# A nanobody against a Microbacteriaceae cupin

The starting design is a nanobody that sits across a loop of its target, a cupin from Microbacteriaceae, using all three CDRs. Every structure and binding effect here is computed rather than measured.

Target: MIDHADDFDILATGIPALVSLAPTREGRVSVGRVFDGDRLRVRTLNIPAGVTLAEHVSGVPVLIHVASGRVTMDIGGHAHELGQGALVRAAGDVVHEVHAIEDAQLVLTFHPEE

Starting nanobody: QVQLAETGGGLVQPGGARTLSCAASESIMRTSSFGWYRQAPGKPRELVAEITIFGRTNYGDSLKGRFTISRDNAANTVNLQMNNLAPEDTALYYCNAKRRLIESRYDYWGQGTQVTVSS

The two are predicted to dock like this:
């Protein structure tokens, strides 16, 4: 009998682990691969204070979580200030732009619909 | 499949004006920045103008002040107004759309429309 025991991963133990997956680069957004599955993809973004992640779409539905720091997000024609713990849901064709007010670490979960 | 359809090319006299139009789907209009590029025979393709989804514009240095890019989301077109045309503006003009994701970018190109400036 073959036993399949490992249906989980500890993807990051905390914010320092997320930063290590997307190390800080002065003046640049860093993207870290956290998880790649068929129906779930997870990325982390390190956005230093004053840096902008320019206009883009997610391509598939996304949850955007501000794990630490503070950002302004232009989405839906409006600017929103988002602090630690903020959570945003966007469809894959919704354009957004993110500006870090403080050094920010984001976690993005991508949810392909089929 | 993304299709970009350029119109408005043709023969124009020096000093004249012409508007090029690039038609795209509503989906591409909503999710992409656009650019106009041109290529004269034997020369590399060069940027003429670009416009982002939020409407920010940028122009090639040699074209500043004479060319204007605009986005008409209701008509699903991106337009290039060209004024005071000169023979050096003769080229094949291409529409380009760029859809940007966090780790990838997709470029789409039209087939081009010829603008010929001659007396």
């Amino acid at each position: 009998m073959i036993d399949h025991a490992d249906d989980f991963d500890i993807l990051a133990t905390g914010i320092p682990a997320l930063v290590s997956l997307a190390p800080t680069r002065e003046g640049r957004v860093s993207v870290g691969r956290v998880f790649d599955g068929d129906r779930l993809r997870v990325r982390t973004l390190n956005i230093p204070a004053g840096v902008t992640l320019a206009e883009h779409v997610s391509g598939v539905p996304v949850l955007i979580h501000v794990a630490s720091g503070r950002v302004t997000m232009d989405i839906g024609g409006h600017a929103h200030e988002l602090g630690q713990g903020a959570l945003v849901r966007a469809a894959g064709d919704v354009v957004h732009e993110v500006h870090a007010i403080e050094d920010a670490q984001l976690v993005l979960t991508f949810h392909p619909e089929e | 499949q993304v299709q970009l359809a350029e119109t408005g090319g043709g023969l124009v006299q020096p000093g004249g004006a012409r508007t090029l139009s690039c038609a795209a789907s509503e989906s591409i209009m909503r999710t992409s920045s656009f650019g106009w590029y041109r290529q004269a025979p034997g020369k590399p393709r060069e940027l003429v103008a670009e416009i982002t989804i939020f409407g920010r514009t940028n122009y090639g240095d040699s074209l500043k002040g004479r060319f204007t890019i605009s986005r008409d989301n209701a008509a699903n077109t991106v337009n290039l107004q060209m004024n005071n045309l000169a023979p050096e503006d003769t080229a094949l003009y291409y529409c380009n759309a760029k859809r940007r994701l966090i780790e990838s970018r997709y470029d789409y190109w039209g087939q081009g429309t010829q603008v010929t400036v001659s007396s």

Numbering is sequential along each chain, not an antibody scheme. CDR1 meets the target's Asp93 and Val57, while CDR2 surrounds its Glu55. CDR3 runs along the target's His56 to Ser58 and reaches its Arg43 and Phe110. Each mutant edits the nanobody and is compared with the baseline, the best design so far.

## The CDR1 and CDR2 contacts

Problem: Is predicted binding lower or higher after Arg30→Glu, Thr31→Gly and Ile53→Leu?

Solution: Far lower, with no reliable pose. Binder Arg30 forms a salt bridge with target Asp93, which glutamate would probably repel. Glycine also removes the side chain lying against target Val57 and Asp93. No single edit can be blamed.

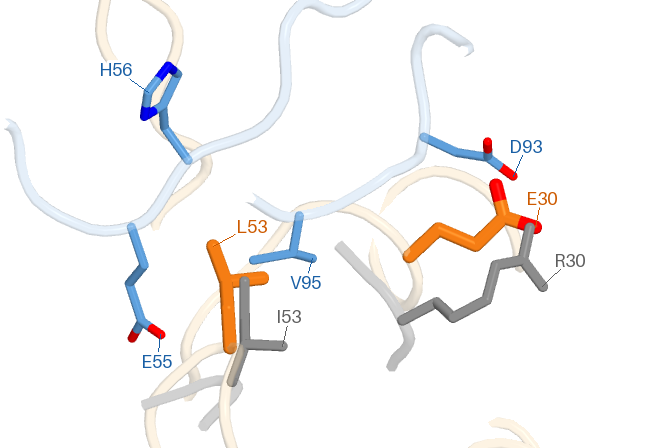
Ile53→Leu and Arg30→Glu near target Glu55, Asp93 and Val95, with old side chains gray, new ones orange and target residues blue. Here and below, any dashes link polar atoms that lie close in one sampled model; the text counts only contacts that most of the models share.

Problem: Is the Arg56→Lys mutant predicted to bind less or more avidly than the baseline?

Solution: Less avidly. Binder Arg56 bridges target Glu55 and Glu97, whereas lysine keeps only Glu97. Arginine's broad guanidinium group seems better suited to spanning both carboxylates.

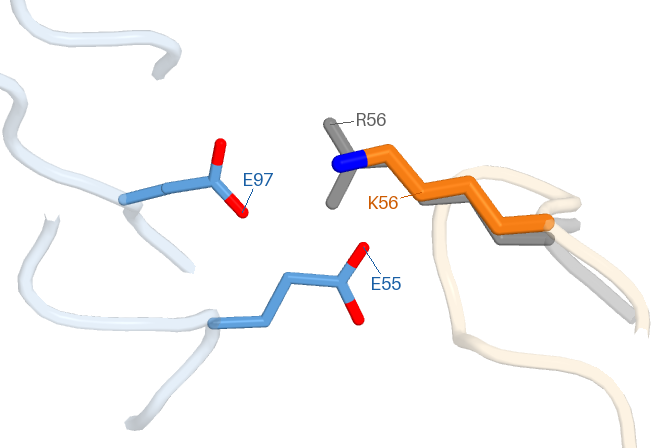
Arg56→Lys beside target Glu55 and Glu97.

## Along the target's Glu55 to Gly59 loop

Problem: Is a mutant with Phe54→His, Arg99→Phe and Leu101→Tyr expected to bind worse?

Solution: Yes, far worse. In the baseline, binder Phe54 rests on target Glu55, Asp74 and Val95, while binder Arg99 and Leu101 both touch target Val57. The mutant's pose is too uncertain to show which change matters.

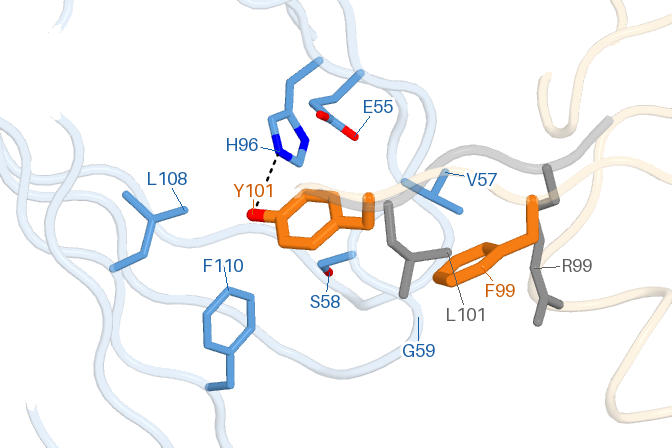
Leu101→Tyr and Arg99→Phe near target Val57, Ser58 and Gly59.

Problem: Judge Leu101→Val: does predicted binding drop?

Solution: Yes, sharply, and no dependable pose emerges. Binder Leu101 covers target Val57 and Ser58. Valine is shorter and branches next to the backbone, so it may fail to reach them.

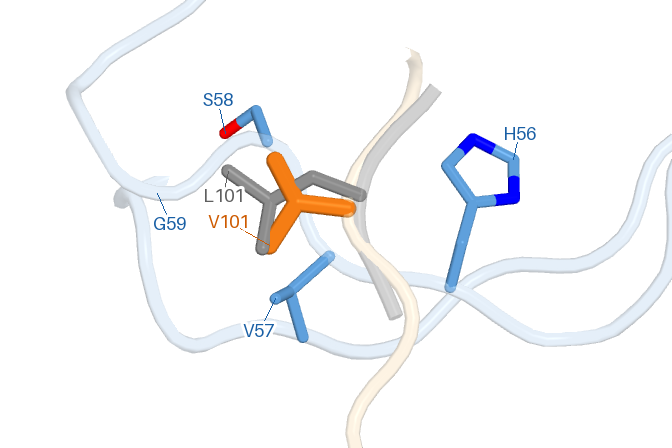
Leu101→Val beside target Val57 and Ser58.

Problem: With Ile53→Leu, Arg56→Thr and Leu101→Met, does the modelled hold on the target change?

Solution: Yes, it weakens greatly. Binder Leu53 keeps the backbone hydrogen bond to target Glu55 and the contact with Val95. Binder Met101 touches target Val57 and trades Ser58 for Gly59. Binder Thr56 loses both salt bridges, a plausible but unisolated cause.

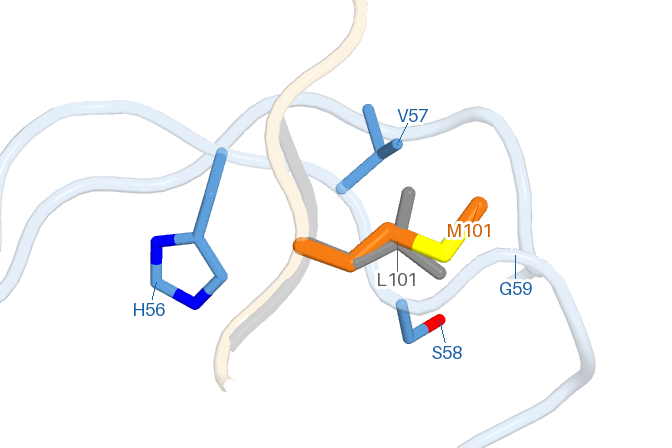
Leu101→Met beside target Val57, Ser58 and Gly59.

Problem: Is computed binding lower or higher after Thr31→Ser, Phe54→Leu and Glu103→Ala?

Solution: Much lower, without a trustworthy pose. The edits trim side chains in every CDR, and alanine cannot make binder Glu103's salt bridge with target Arg43. Any of these losses could contribute.

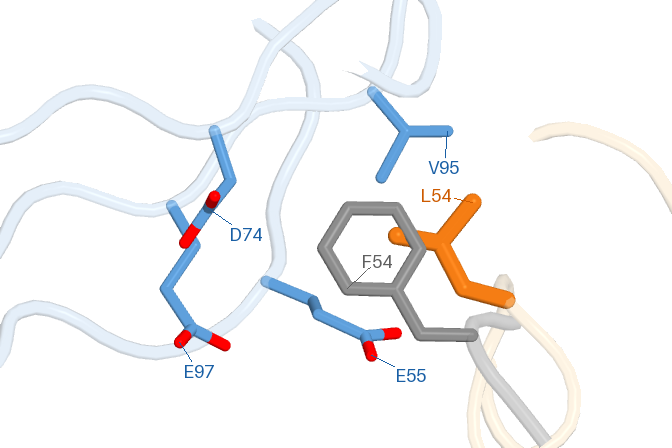
Phe54→Leu near target Glu55, Asp74 and Val95.

Problem: Is a mutant with Ser33→Ala, Arg56→Lys and Leu101→Tyr predicted to bind less or more avidly?

Solution: About equally, so the baseline stays. Binder Tyr101 adds target Gly59 to the Val57 and Ser58 contacts. At target Glu55, binder Ile53 gains packing and Ala33 makes a glancing contact, but Thr52 loses its hydrogen bond. Binder Lys56 holds neither salt bridge. Gains and losses may cancel.

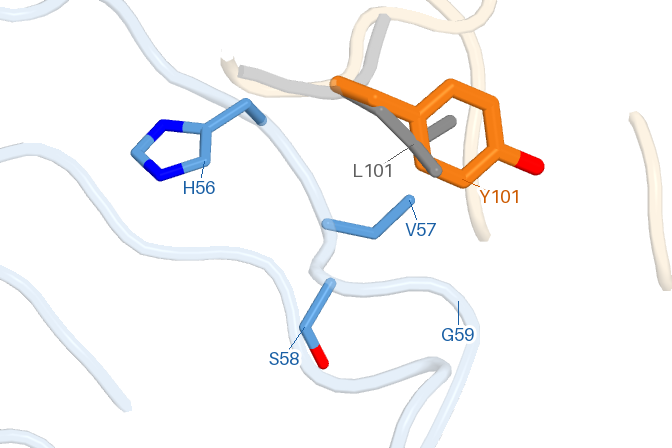
Leu101→Tyr beside target Val57, Ser58 and Gly59.

Problem: Is the Phe54→Asn mutant expected to bind worse?

Solution: Yes, far worse, and its placement is uncertain. A small polar amide probably cannot replace the broad ring that covers target Glu55, Asp74 and Val95.

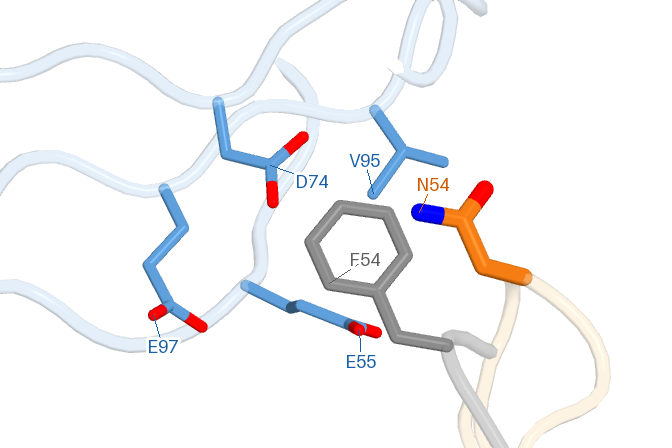
Phe54→Asn near target Glu55, Asp74 and Val95.

Problem: Judge Leu101→Asn: does predicted binding drop?

Solution: Yes, it drops. Asparagine only grazes target Val57 and Ser58, where leucine lies snugly. Similar size apparently does not compensate for lost nonpolar surface.

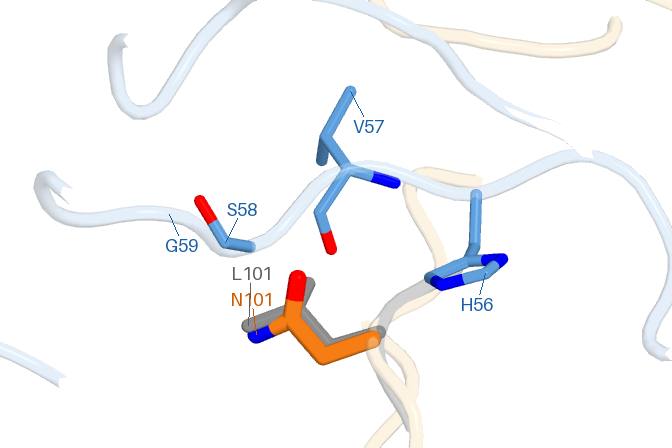
Leu101→Asn beside target Val57 and Ser58.

Problem: If we swap in Leu101→Tyr alone, does the modelled hold change?

Solution: Yes, it strengthens, and this mutant becomes the baseline. The ring spans target Val57, Ser58 and Gly59, and binder Ile53 gains packing against target Glu55. A flat ring plausibly suits the backbone exposed at glycine. In the earlier mutants carrying this tyrosine, the accompanying edits probably masked its benefit.

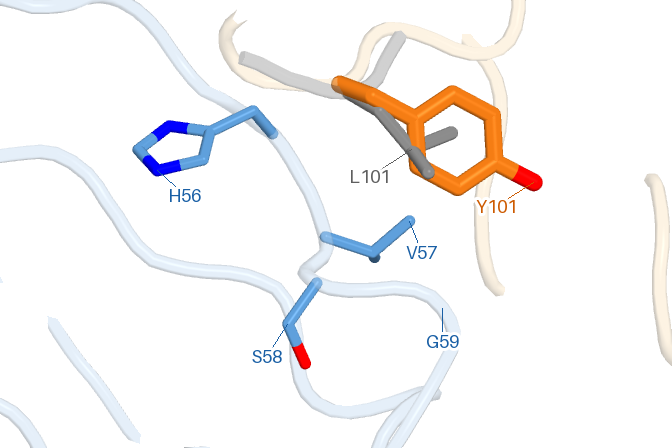
Leu101→Tyr against target His56 to Gly59.

## The loop and its neighbouring surfaces

Problem: Is predicted binding lower or higher after Arg30→Lys?

Solution: Essentially the same, so binder Arg30 stays. Lysine preserves the salt bridge with target Asp93. Either positive side chain seems adequate here, with a single carboxylate as partner.

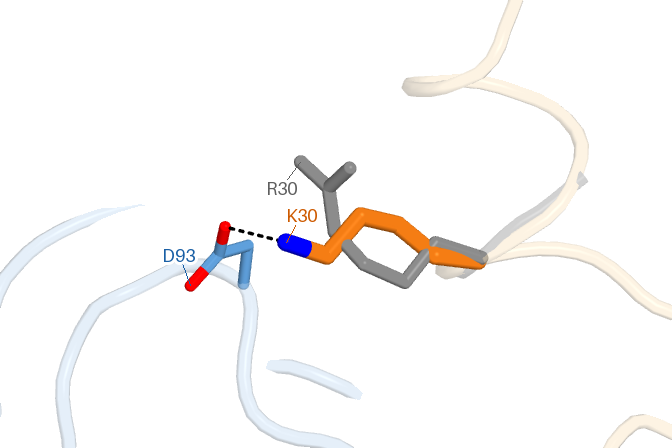
Arg30→Lys beside target Asp93.

Problem: Is a mutant with Thr52→Gly, Ile53→Leu and Ile102→Tyr predicted to bind less or more avidly?

Solution: Far less avidly. Binder Gly52 loses the hydrogen bond to target Glu55, and binder Leu53 stops packing there. Binder Tyr102 keeps target Leu108 and Phe110 but leaves Arg43 and His56. It instead meets target Leu45, Leu53, Ser58 and His96, hydrogen-bonding to the last. These added contacts do not rescue the combination, and tyrosine's own effect is unknown.

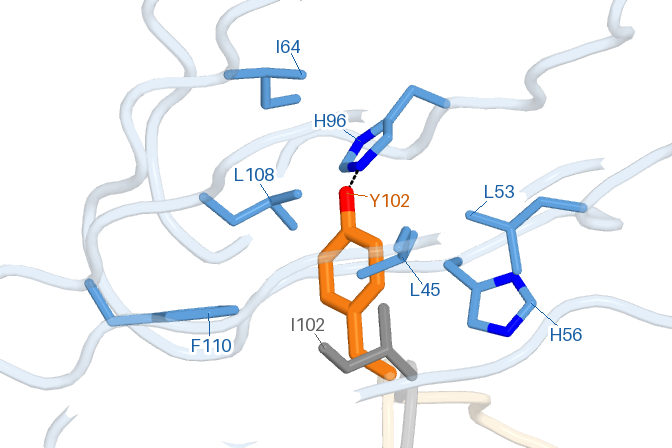
Ile102→Tyr among target Leu45, Leu53, His96, Leu108 and Phe110.

Problem: Is the Tyr101→Arg mutant expected to bind worse?

Solution: Yes, worse. Arginine touches target Val57 but loses Ser58 and Gly59, and binder Ile53 no longer packs against target Glu55. A long, flexible chain seems a poor substitute for the ring.

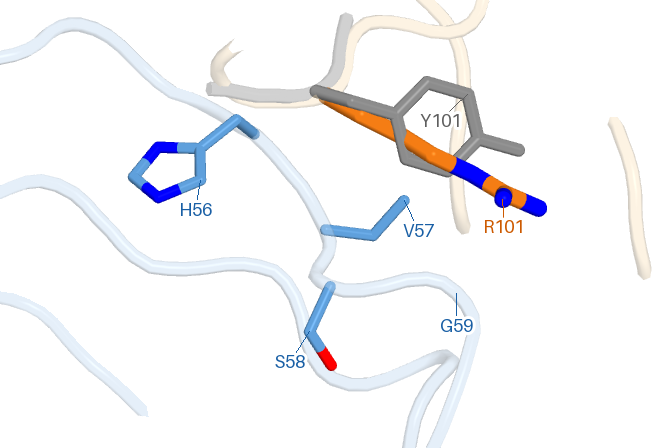
Tyr101→Arg beside target Val57, Ser58 and Gly59.

Problem: Judge Thr31→Gly: does computed binding drop?

Solution: Yes, steeply. Binder Thr31 fits against target Val57 and Asp93, whereas glycine merely brushes Val57 and Val95. Binder Arg99 also loses target Val57, suggesting that the threonine supports neighbouring contacts.

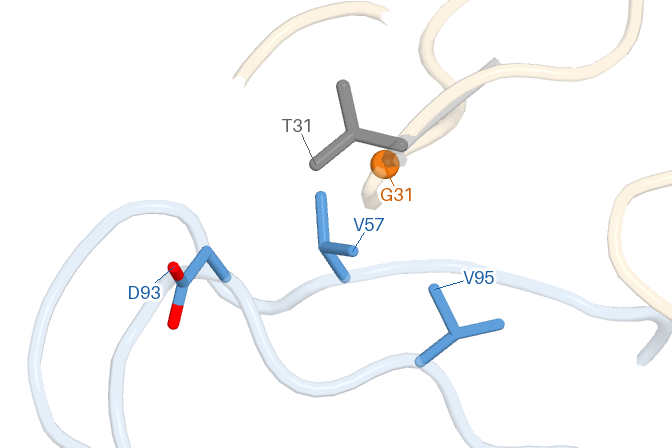
Thr31→Gly near target Val57, Asp93 and Val95.

Problem: With Thr31→Val, Ile53→Leu and Phe54→Tyr, does the modelled hold change?

Solution: Yes, it weakens greatly. Binder Val31 retains threonine's contacts. Binder Tyr54 leaves target Glu55 and Asp74 for Ile75, Gly76 and Gly77, keeping Val95 and hydrogen-bonding to the Gly76 and Val95 backbones. Target Glu55 gains packing from binder Thr52 but loses that residue's hydrogen bond, the salt bridge from binder Arg56 and packing from binder position 53. This disruption may explain the combined result.

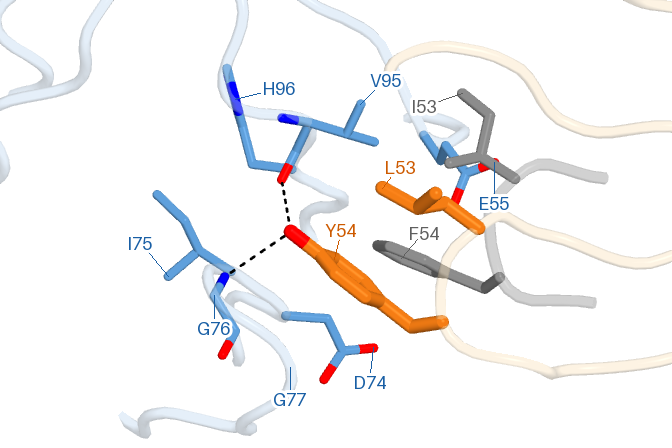
Phe54→Tyr and Ile53→Leu near target Glu55, Asp74, Gly76 and Val95.

Problem: Is predicted binding lower or higher after Ile53→Val, Lys98→Asn and Tyr106→Ile?

Solution: Higher, and all three edits join the baseline. Binder Val53 keeps the backbone hydrogen bond to target Glu55 and the contact with Val95. It stops packing against Glu55, while binder Thr52 starts to. Binder positions 98 and 106 make no lasting target contact before or after. The contacts do not clearly explain the gain, and no edit is isolated.

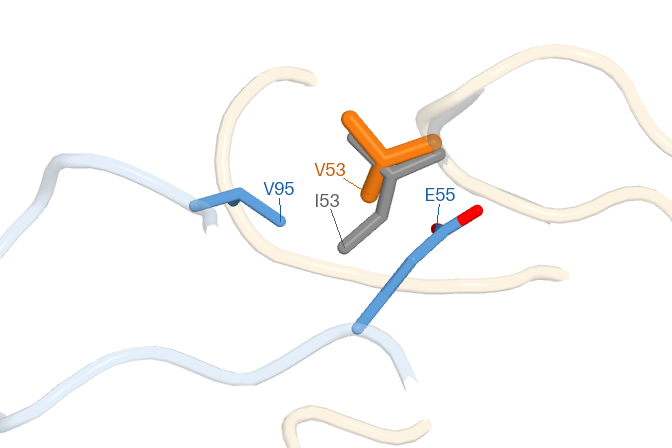
Ile53→Val beside target Glu55 and Val95.

## What the target asks of a binder

The best design carries Ile53→Val, Lys98→Asn, Leu101→Tyr and Tyr106→Ile. Its interface is confidently modelled, and it is predicted to bind better than the start.

Final nanobody: QVQLAETGGGLVQPGGARTLSCAASESIMRTSSFGWYRQAPGKPRELVAEITVFGRTNYGDSLKGRFTISRDNAANTVNLQMNNLAPEDTALYYCNANRRYIESRIDYWGQGTQVTVSS

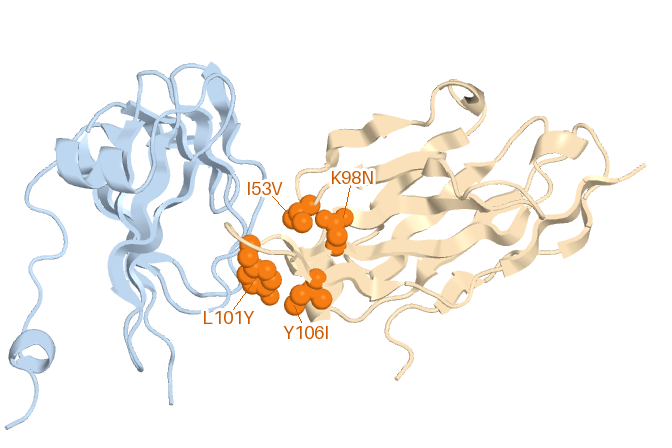
The final complex, with the target pale blue, the binder pale orange and side chains that differ from the start as orange spheres.

The predictions favor a binder that surrounds target Glu55. On the binder, that means Thr52 for a hydrogen bond, Phe54 for broad packing, and Arg56 to bridge target Glu55 and Glu97. Valine or isoleucine fits at binder position 53; leucine appears only in much poorer combinations and is never tested alone.

Along target Val57 to Gly59, they favor tyrosine at binder position 101, supported by binder Thr31 against Val57. Either arginine or lysine at binder position 30 serves target Asp93. The best design also retains binder Arg99 against target Val57, binder Arg100's backbone bond to that residue, binder Ile102 against target Phe110, and binder Glu103 paired with target Arg43, though none is tested alone.

On the binder, the predictions argue against glycine at 31, asparagine at 54, lysine at 56, and valine, asparagine or arginine at 101. They also caution against combinations that gain new contacts while giving up those around target Glu55.